# Side-chain replacements in a minibinder against a Chitiniphilus universal stress protein

The starting design is a 65-residue minibinder aimed at a universal stress protein from Chitiniphilus. All structures and effects here are computed, and real binding may differ.

Target sequence: MLKILVPVDGSENAKRALAHVIELTQSGLPLQVHLLNVQSPLQSKISLNAIASQATLDAYFHELGDEALAAGLALLNQARVPYQYSVEFGPPAKTIVDEAQKRGCHRIVMGTRGFGLISNLVVGSIAYQVVHLSTLPVTLVQ

Starting binder: MSDEAEFTITLEGKDGSTAPLVVSISPKSGNEALTFYLPGGNGDLSDDELRKAIEQAFEWAKKKR

The predicted pose of the binder on its target:
């Protein structure tokens, strides 16, 4: 059975990446999904660290992660695709690759854009960093 | 499985070494999904050269359609 890591950030491009994987299941390929959201501690933590405890910040970022996962979980449930999910903290590309390896994934499927990009002609920095760091095949979905 | 096309882009590191980037095209998604793999590792490759190669692969996939 093929295990696929799908990182999502709540963007439409991430949803298209997940839809690609769901289409593979509907063509008869046996697979399961690990749906991942990565919260960046540097971008999120700097503005809040001076005011709140680490436990409060962790709970807040987990809630943001759950919100980012929500649409993907709904799609997986509707399609009856077996899945697990997690919210992880760290640098996005490294965290994606590390989580794929930790979970025994065979492949990463993710969007080319969506993590702050507007143009459909540009591959986002996270996407090519994942290709660069990964020991697994990486499918980029436009 | 479905039909797949596969090709290789040769990447050049700053030390003059080369590494293959293997690219697979999935016909089911047309040219919207490409799979990338670096079997030789990521050595001295620049992020910019890799980004250009990935973008070139997507342009190539459009032409094959």
């Amino acid at each position: 059975m093929l295990k696929i890591l799908v990182p999502v950030d709540g963007s439409e491009n991430a949803k298209r990446a997940l839809a690609h994987v769901i289409e593979l299941t509907q063509s008869g390929l046996p697979l399961q999904v690990h749906l991942l959201n990565v919260q960046s501690p540097l971008q999120s933590k700097i503005s809040l660290n001076a005011i709140a405890s680490q436990a409060t910040l962790d709970a807040y970022f987990h809630e943001l992660g759950d919100e980012a996962l929500a649409a993907g979980l709904a799609l997986l449930n509707q399609a009856r695709v077996p899945y697990q999910y997690s919210v992880e903290f760290g640098p996005p590309a490294k965290t994606i690759v590390d989580e794929a390896q930790k979970r025994g994934c065979h492949r990463i499927v993710m969007g080319t854009r969506g993590f702050g990009l507007i143009s459909n002609l540009v591959v986002g920095s996270i996407a090519y960093q994942v290709v660069h760091l990964s020991t697994l095949p990486v499918t980029l979905v436009q | 499985m479905s039909d797949e096309a596969e090709f290789t882009i040769t990447l050049e590191g700053k030390d003059g070494s080369t590494a293959p980037l293997v690219v697979s095209i999935s016909p089911k998604s047309g040219n919207e999904a490409l799979t990338f793999y670096l079997p030789g590792g990521n050595g001295d490759l620049s992020d910019d050269e890799l980004r250009k190669a990935i973008e070139q692969a997507f342009e190539w996939a459009k032409k094959k359609r």

The binder's third strand pairs with the target's end segment, with backbone hydrogen bonds from binder Glu32, Leu34 and Phe36 to target Gln142, Leu140 and Val138, respectively. The following loop reaches target His132. The binder's helix lays Leu50, Ile54 and Phe58 across a largely hydrophobic surface that includes target Val123, Tyr128, Val131 and Leu140.

Each trial alters the incumbent, the best design so far. Replacements always refer to the binder.

## Trial 1: p.Met1Phe and p.Phe58His

Problem: What follows from phenylalanine at the N-terminus and histidine in the helix?

Solution: Predicted affinity decreases sharply, and the binder cannot be placed reliably. Met1 only grazes target Leu29, whereas Phe58 rests against target Thr112, Leu140 and Gln142. Smaller, more polar histidine may suit that patch poorly, though this pair does not isolate it.

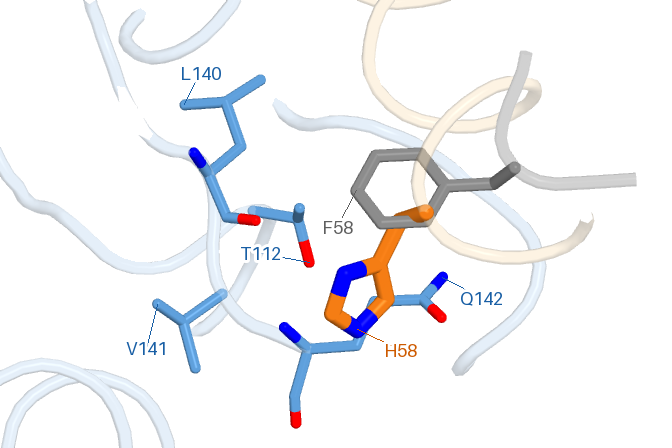
p.Phe58His overlaid on the earlier pose near target Thr112, Leu140 and Gln142, with the old side chain gray, the new one orange and target residues blue. Here and below, any dashes link polar atoms that lie close in one sampled model; the description keeps to bonds found in a majority of the models.

## Trial 2: p.Glu32Asp and p.Phe36Ile

Problem: Does a shorter acid before the pairing strand, with isoleucine within it, matter?

Solution: The pair is predicted to impair binding severely, leaving no dependable pose. In the incumbent, both residues bond to the target's backbone, and Phe36 also covers target Val131 and Leu140. Isoleucine may lack the ring's reach, but Asp32 could also be responsible.

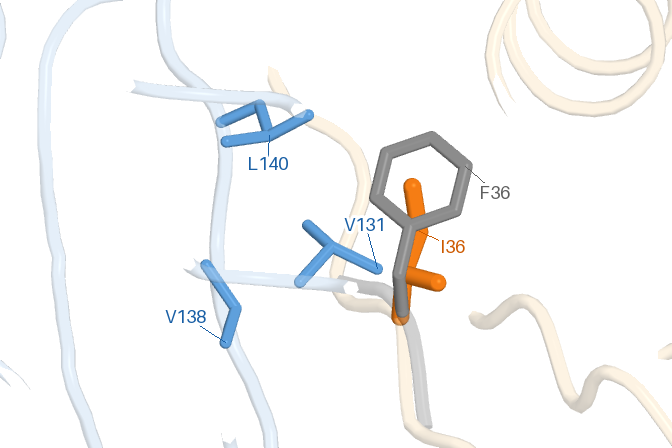
p.Phe36Ile beside target Val131, Val138 and Leu140.

## Trial 3: p.Arg51Lys

Problem: What does exchanging one basic helix residue for another do?

Solution: Predicted affinity holds steady. Lysine leans on target Tyr128 as arginine does, suggesting that either long side chain serves. Binder Phe58 adds contact with target Val123, without evident benefit.

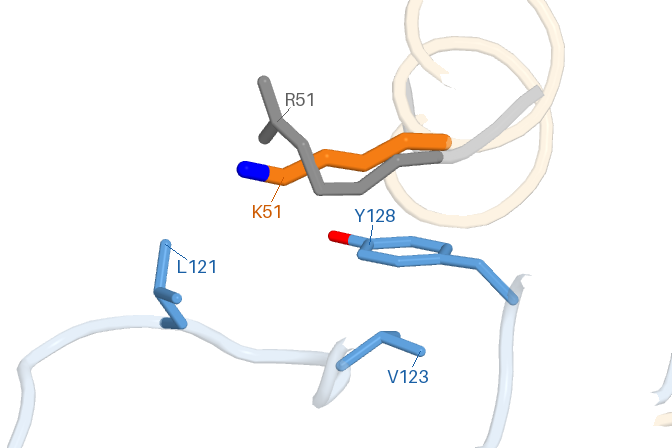
p.Arg51Lys with target Leu121, Val123 and Tyr128.

## Trial 4: p.Leu34Val and p.Leu50Met

Problem: How do valine in the strand and methionine in the helix fare?

Solution: Predicted binding is essentially unchanged. Val34 keeps the backbone bond to target Leu140. Met50 retains leucine's contact with target His132 but loses Val131, and binder Thr35 leaves target Pro137. These hydrophobic exchanges appear tolerable together.

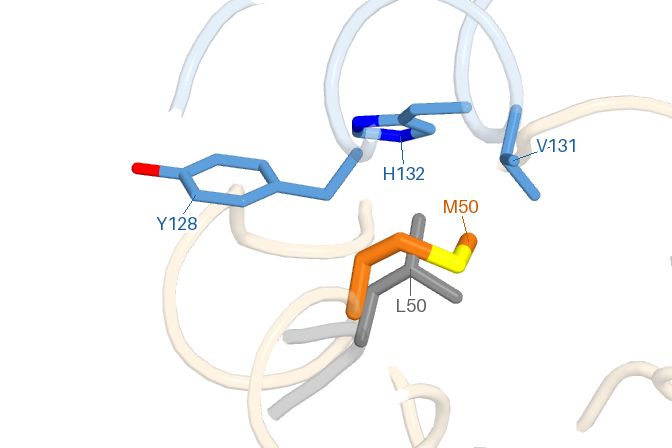
p.Leu50Met near target Tyr128, Val131 and His132.

## Trial 5: p.Ser26Gln and p.Leu34Asn

Problem: What happens with amide side chains in a loop and the pairing strand?

Solution: Predicted affinity decreases greatly, and no trustworthy pose emerges. Ser26 only brushes target His20, while Leu34 pairs with target Leu140. Asparagine is polar and favors strands less than leucine or valine, so it may unsettle the pairing, although Gln26 cannot be excluded.

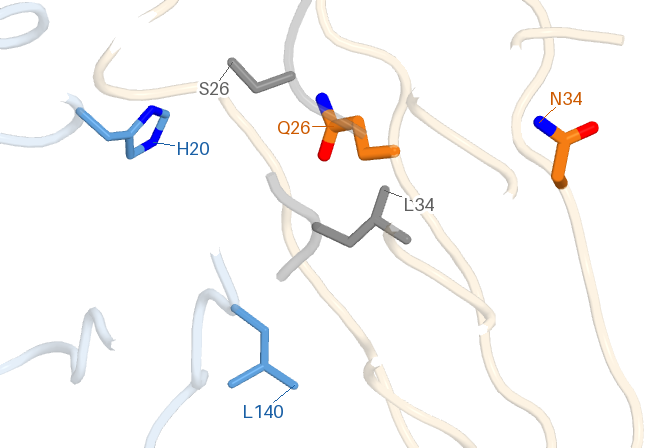
p.Leu34Asn and p.Ser26Gln overlaid on the earlier pose, with target His20 and Leu140.

## Trial 6: p.Met1Phe and p.Leu38Met

Problem: How does N-terminal phenylalanine behave alongside methionine just after the strand?

Solution: Predicted affinity stays level. Phe1 skims target Leu24 and Leu29. Met38 keeps leucine's faint contact with target Val131 but not His132, and binder Ala33 leaves target His20. Tolerance of Phe1 here points to His58 as the likelier cause in trial 1.

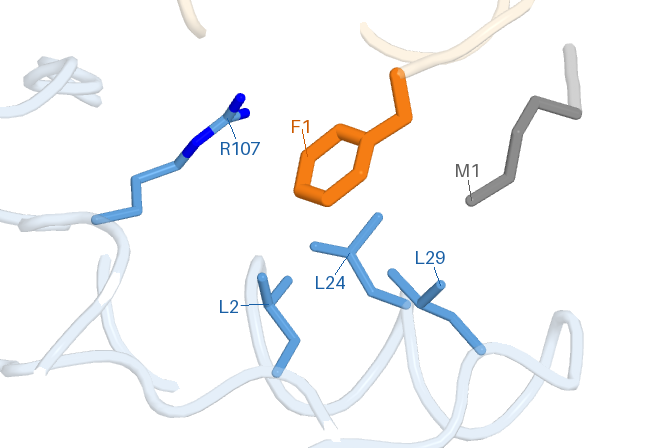
p.Met1Phe near target Leu24 and Leu29, with the old binder overlaid on the new pose.

## Trial 7: p.Asp47Ala

Problem: What is the effect of removing a carboxylate early in the helix?

Solution: Binding is predicted to remain similar. Alanine gives up aspartate's hydrogen bond to target His132 and most of its contact with Tyr128, while binder Leu38 settles against His132. The lost bond seems dispensable or compensated.

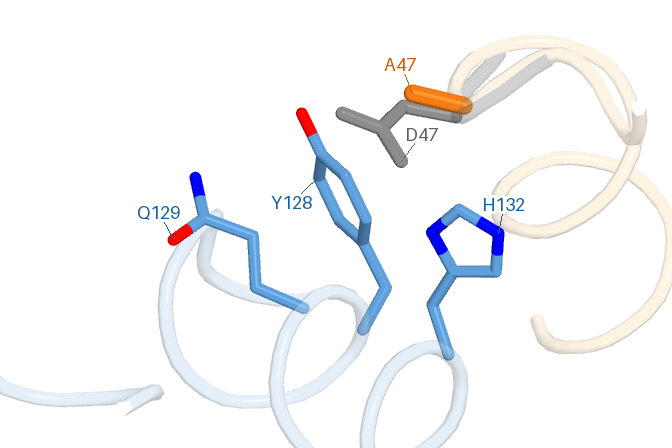
p.Asp47Ala beside target Tyr128, Gln129 and His132.

## Trial 8: p.Glu32Phe and p.Phe36Tyr

Problem: How does the design respond to new aromatic residues before and within the strand?

Solution: A large decrease in affinity is predicted, with no reliable placement. Tyrosine would bring a hydroxyl to the hydrophobic site at target Val131 and Leu140, while Phe32 replaces the acid that pairs with target Gln142. As in trial 2, their effects cannot be separated.

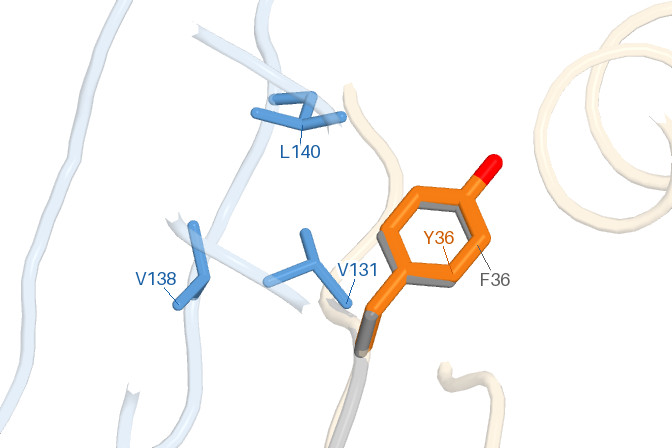
p.Phe36Tyr with target Val131, Val138 and Leu140.

## Trial 9: p.Ser26Pro and p.Leu45Ala

Problem: What comes of proline in one loop and alanine in another?

Solution: Predicted affinity hardly moves. Pro26 meets target His20 more fully than serine, and Ala45, like leucine, grazes target His132. Binder Leu50 gains target Tyr128, but binder Ala33, Thr35 and Asn42 lose contacts, so the changes may cancel.

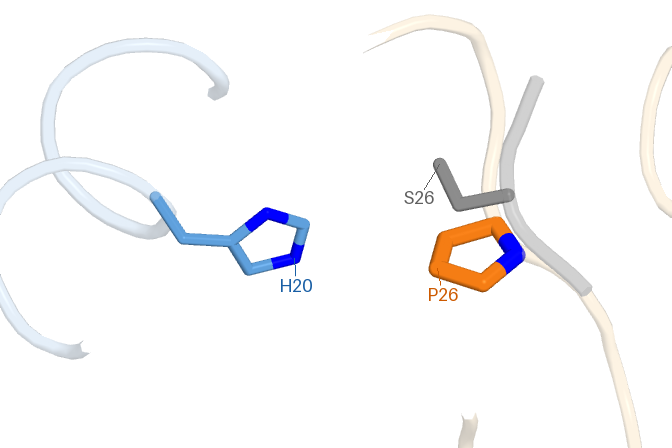
p.Ser26Pro beside target His20.

## Trial 10: p.Asn42Tyr

Problem: What does a large aromatic residue do in the loop after the strand?

Solution: No clear change in binding is predicted. Tyr42 keeps its backbone bond to target His132 but loses asparagine's packing and its bond to that residue's backbone. Asparagine's side chain therefore seems nonessential.

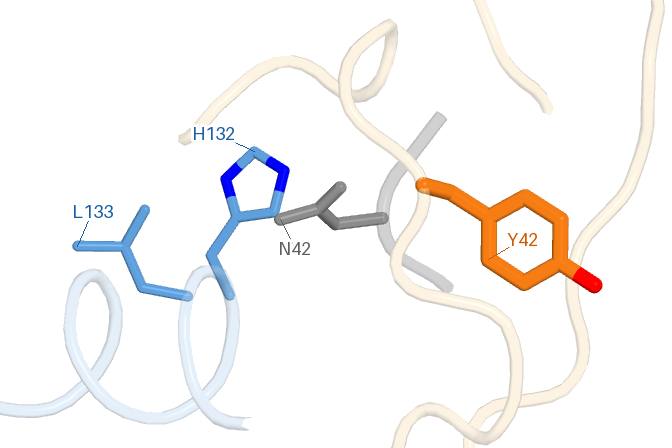
p.Asn42Tyr near target His132 and Leu133.

## Trial 11: p.Asn31Asp and p.Leu45Val

Problem: How do an acid and a β-branched residue in the loops flanking the strand fare?

Solution: Predicted affinity increases, and this variant becomes the incumbent. Faint contacts become hydrogen bonds from the binder's backbone: Asp31 to target Gln142, and Val45 to target His132. Binder Ala33 leaves target His20. The side chains may help by shaping their loops, but neither can be credited alone.

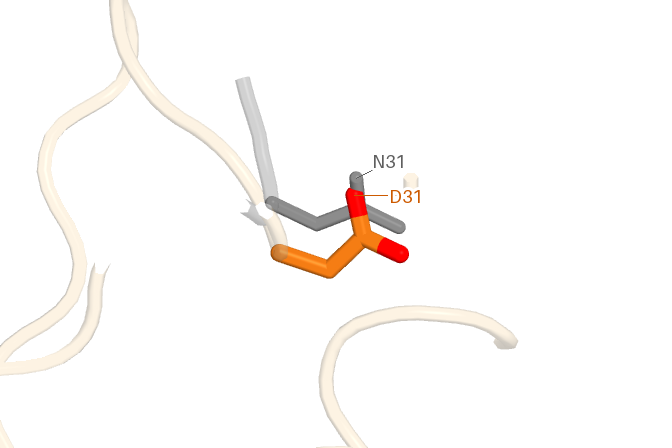
p.Asn31Asp, with no target residue close enough to be drawn.

## Trial 12: p.Leu50Val

Problem: What happens when a hydrophobic helix residue is shortened?

Solution: The replacement is predicted to improve binding and is carried forward. Valine keeps leucine's contacts with target Val131 and His132, while binder Leu38 gains target His132 and binder Ile54 gains target Leu140. The smaller side chain plausibly lets its neighbors settle closer.

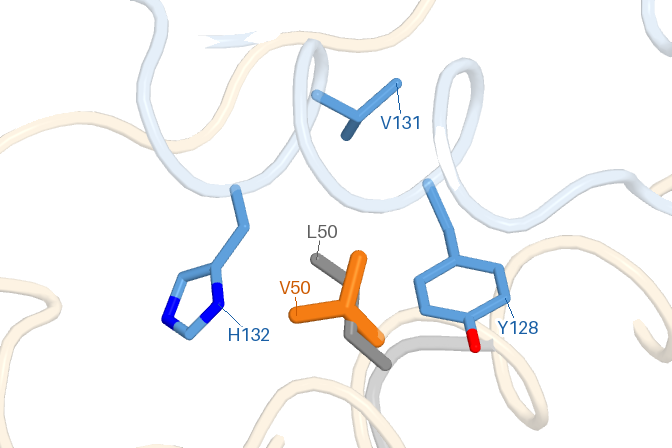
p.Leu50Val with target Tyr128, Val131 and His132.

## Trial 13: p.Tyr37His

Problem: How does a smaller ring at the strand's end perform?

Solution: Predicted affinity is about the same. Histidine keeps tyrosine's contact with target Pro137, loses Leu136 and hydrogen-bonds to the backbone of target Thr135. The trade appears even.

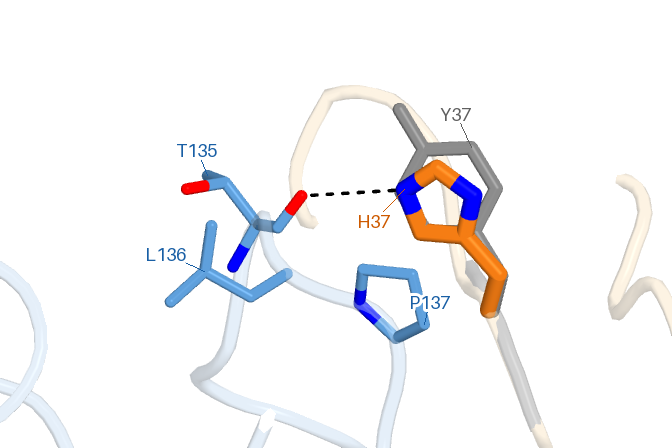
p.Tyr37His beside target Thr135, Leu136 and Pro137.

## Trial 14: p.Tyr37His and p.Asn42Arg

Problem: What if that histidine is combined with arginine in the following loop?

Solution: Predicted binding again matches the incumbent's. His37 makes the same trade, while Arg42 only brushes target His132, losing asparagine's backbone bond and packing there. Arginine finds no firm partner in this setting.

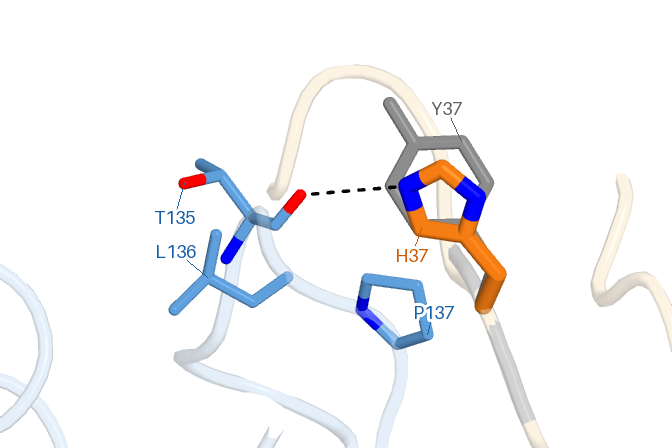
p.Tyr37His with target Thr135, Leu136 and Pro137.

## Trial 15: p.Ala33Arg and p.Val45Leu

Problem: What results from arginine in the strand and a return to leucine in the loop?

Solution: Predicted affinity decreases. Arg33 keeps alanine's contact with target Val141 and adds packing and a hydrogen bond with target His20. Leu45 retains the backbone bond to target His132 and also rests against it. These added contacts do not explain the decline, and either replacement could be responsible.

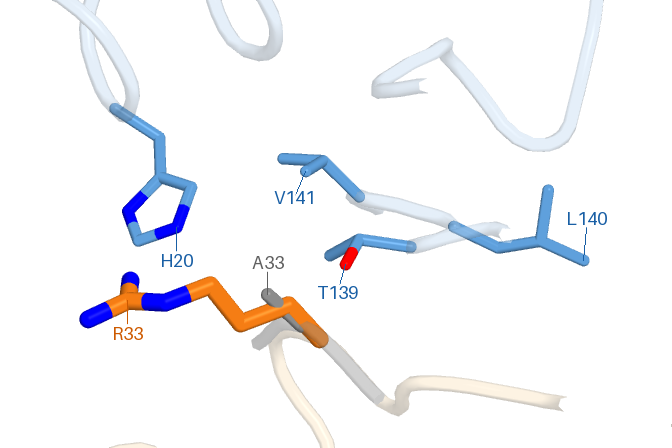
p.Ala33Arg near target His20, Thr139, Leu140 and Val141.

## Trial 16: p.Gly41Pro and p.Asn42Arg

Problem: How does the loop arginine fare with proline before it?

Solution: Predicted affinity increases, making this the incumbent. Like glycine, Pro41 has no lasting target contact. Arg42 lies against target His132 and bonds to the backbone of His132 and Ser134, replacing the bond from Asn42's own backbone. Binder Val50 gains target Tyr128. Given trial 14, proline may stiffen the loop and orient arginine, though it is never tested alone.

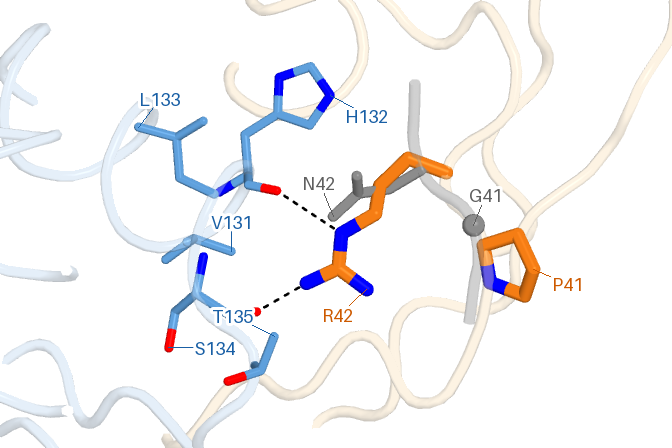
p.Asn42Arg and p.Gly41Pro near target His132, Leu133 and Ser134.

## Trial 17: p.Ala19Met and p.Glu32Leu

Problem: What do hydrophobic replacements in the second strand and before the third do?

Solution: Together they are predicted to impair binding. Position 19 still has no stable target contact, and Leu32 keeps the backbone pairing with target Gln142. However, binder Asp31 trades its Gln142 bond for contact with target Arg16, Arg42 loses packing against target His132, and Val50 leaves target Tyr128. These indirect losses may explain the decrease.

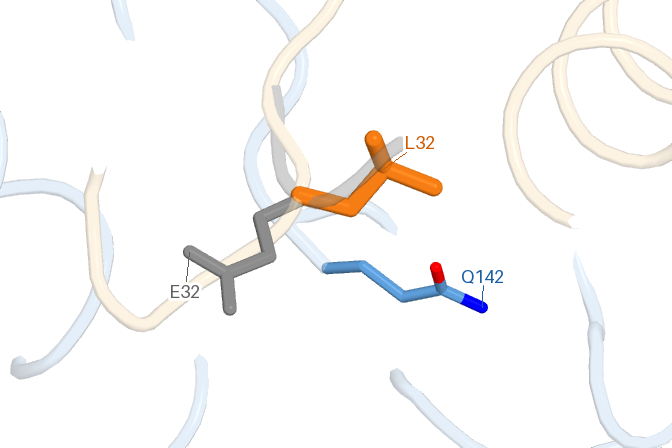
p.Glu32Leu beside target Gln142.

## Trial 18: p.Glu32Leu and p.Ala33Val

Problem: What happens when that leucine has valine as its neighbor?

Solution: Predicted affinity decreases steeply, and the binder shifts. Leu32 still pairs with target Gln142 and now presses against it, while position 33 moves from target Val141 to His20. Binder Asp31 forms a salt bridge with target Arg16 but again loses its Gln142 bond. Binder Tyr37 and Leu38 lose target Leu136 and His132, respectively. Added hydrophobic bulk may displace the strand.

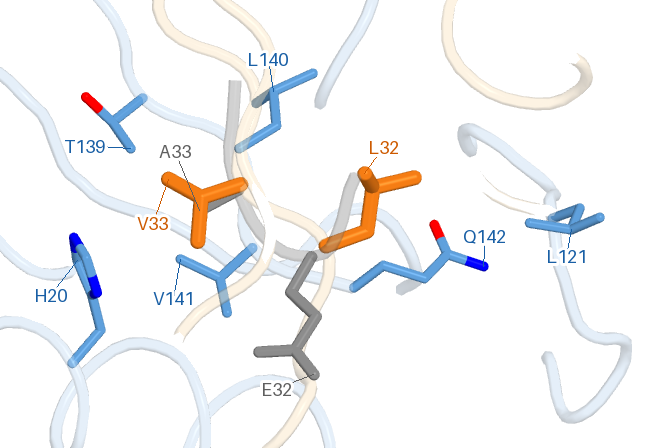
p.Glu32Leu and p.Ala33Val with target His20, Val141 and Gln142.

## Trial 19: p.Ser29Ala and p.Lys64Asn

Problem: What follows from removing a loop hydroxyl and a charge near the C-terminus?

Solution: Predicted affinity is little altered. Ala29 grazes target His20 as serine does, and position 64 still makes no persistent contact. Binder Thr35 regains target Pro137, but both replaced positions appear peripheral.

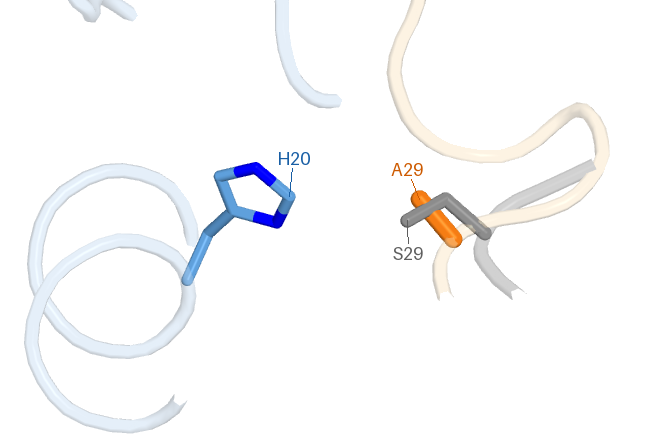
p.Ser29Ala near target His20.

## What the predictions favor

The best design comes from trial 16 and carries p.Asn31Asp, p.Gly41Pro, p.Asn42Arg, p.Leu45Val and p.Leu50Val. Its interface is modelled with confidence, and its predicted affinity is far above the starting design's.

Final binder: MSDEAEFTITLEGKDGSTAPLVVSISPKSGDEALTFYLPGPRGDVSDDEVRKAIEQAFEWAKKKR

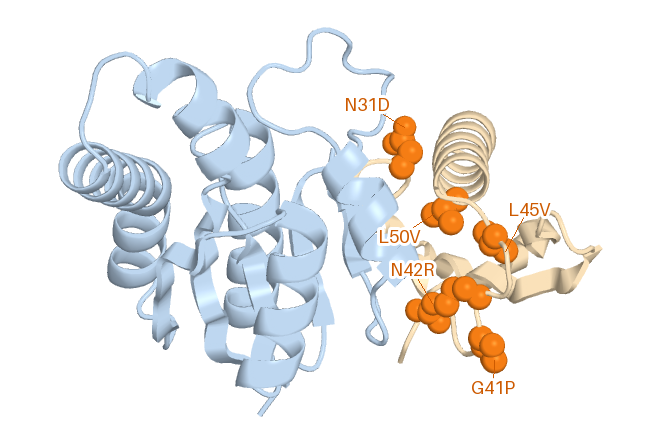
The final complex, with the target pale blue, the binder pale orange and side chains that differ from the start as orange spheres.

The predictions favor a binder strand paired with target Val138 to Gln142, with leucine or valine at position 34 and phenylalanine at 36. In the binder's helix, they favor compact Val50 alongside hydrophobic Ile54 and Phe58, covering target Tyr128, Val131 and Leu140. In the loops, Asp31 with Val45, and Pro41 with Arg42, support hydrogen bonds to target Gln142, His132 and Ser134. Binder positions 37, 47 and 51 tolerate the alternatives tried.

The predictions argue against replacing binder Glu32 or Phe36, enlarging Ala33, or making positions 34 and 58 polar, although each warning rests on paired replacements. Extra contact with target His20 or Arg16 brings no predicted gain in these trials, so preserving the strand pairing and its neighboring hydrophobic packing comes first.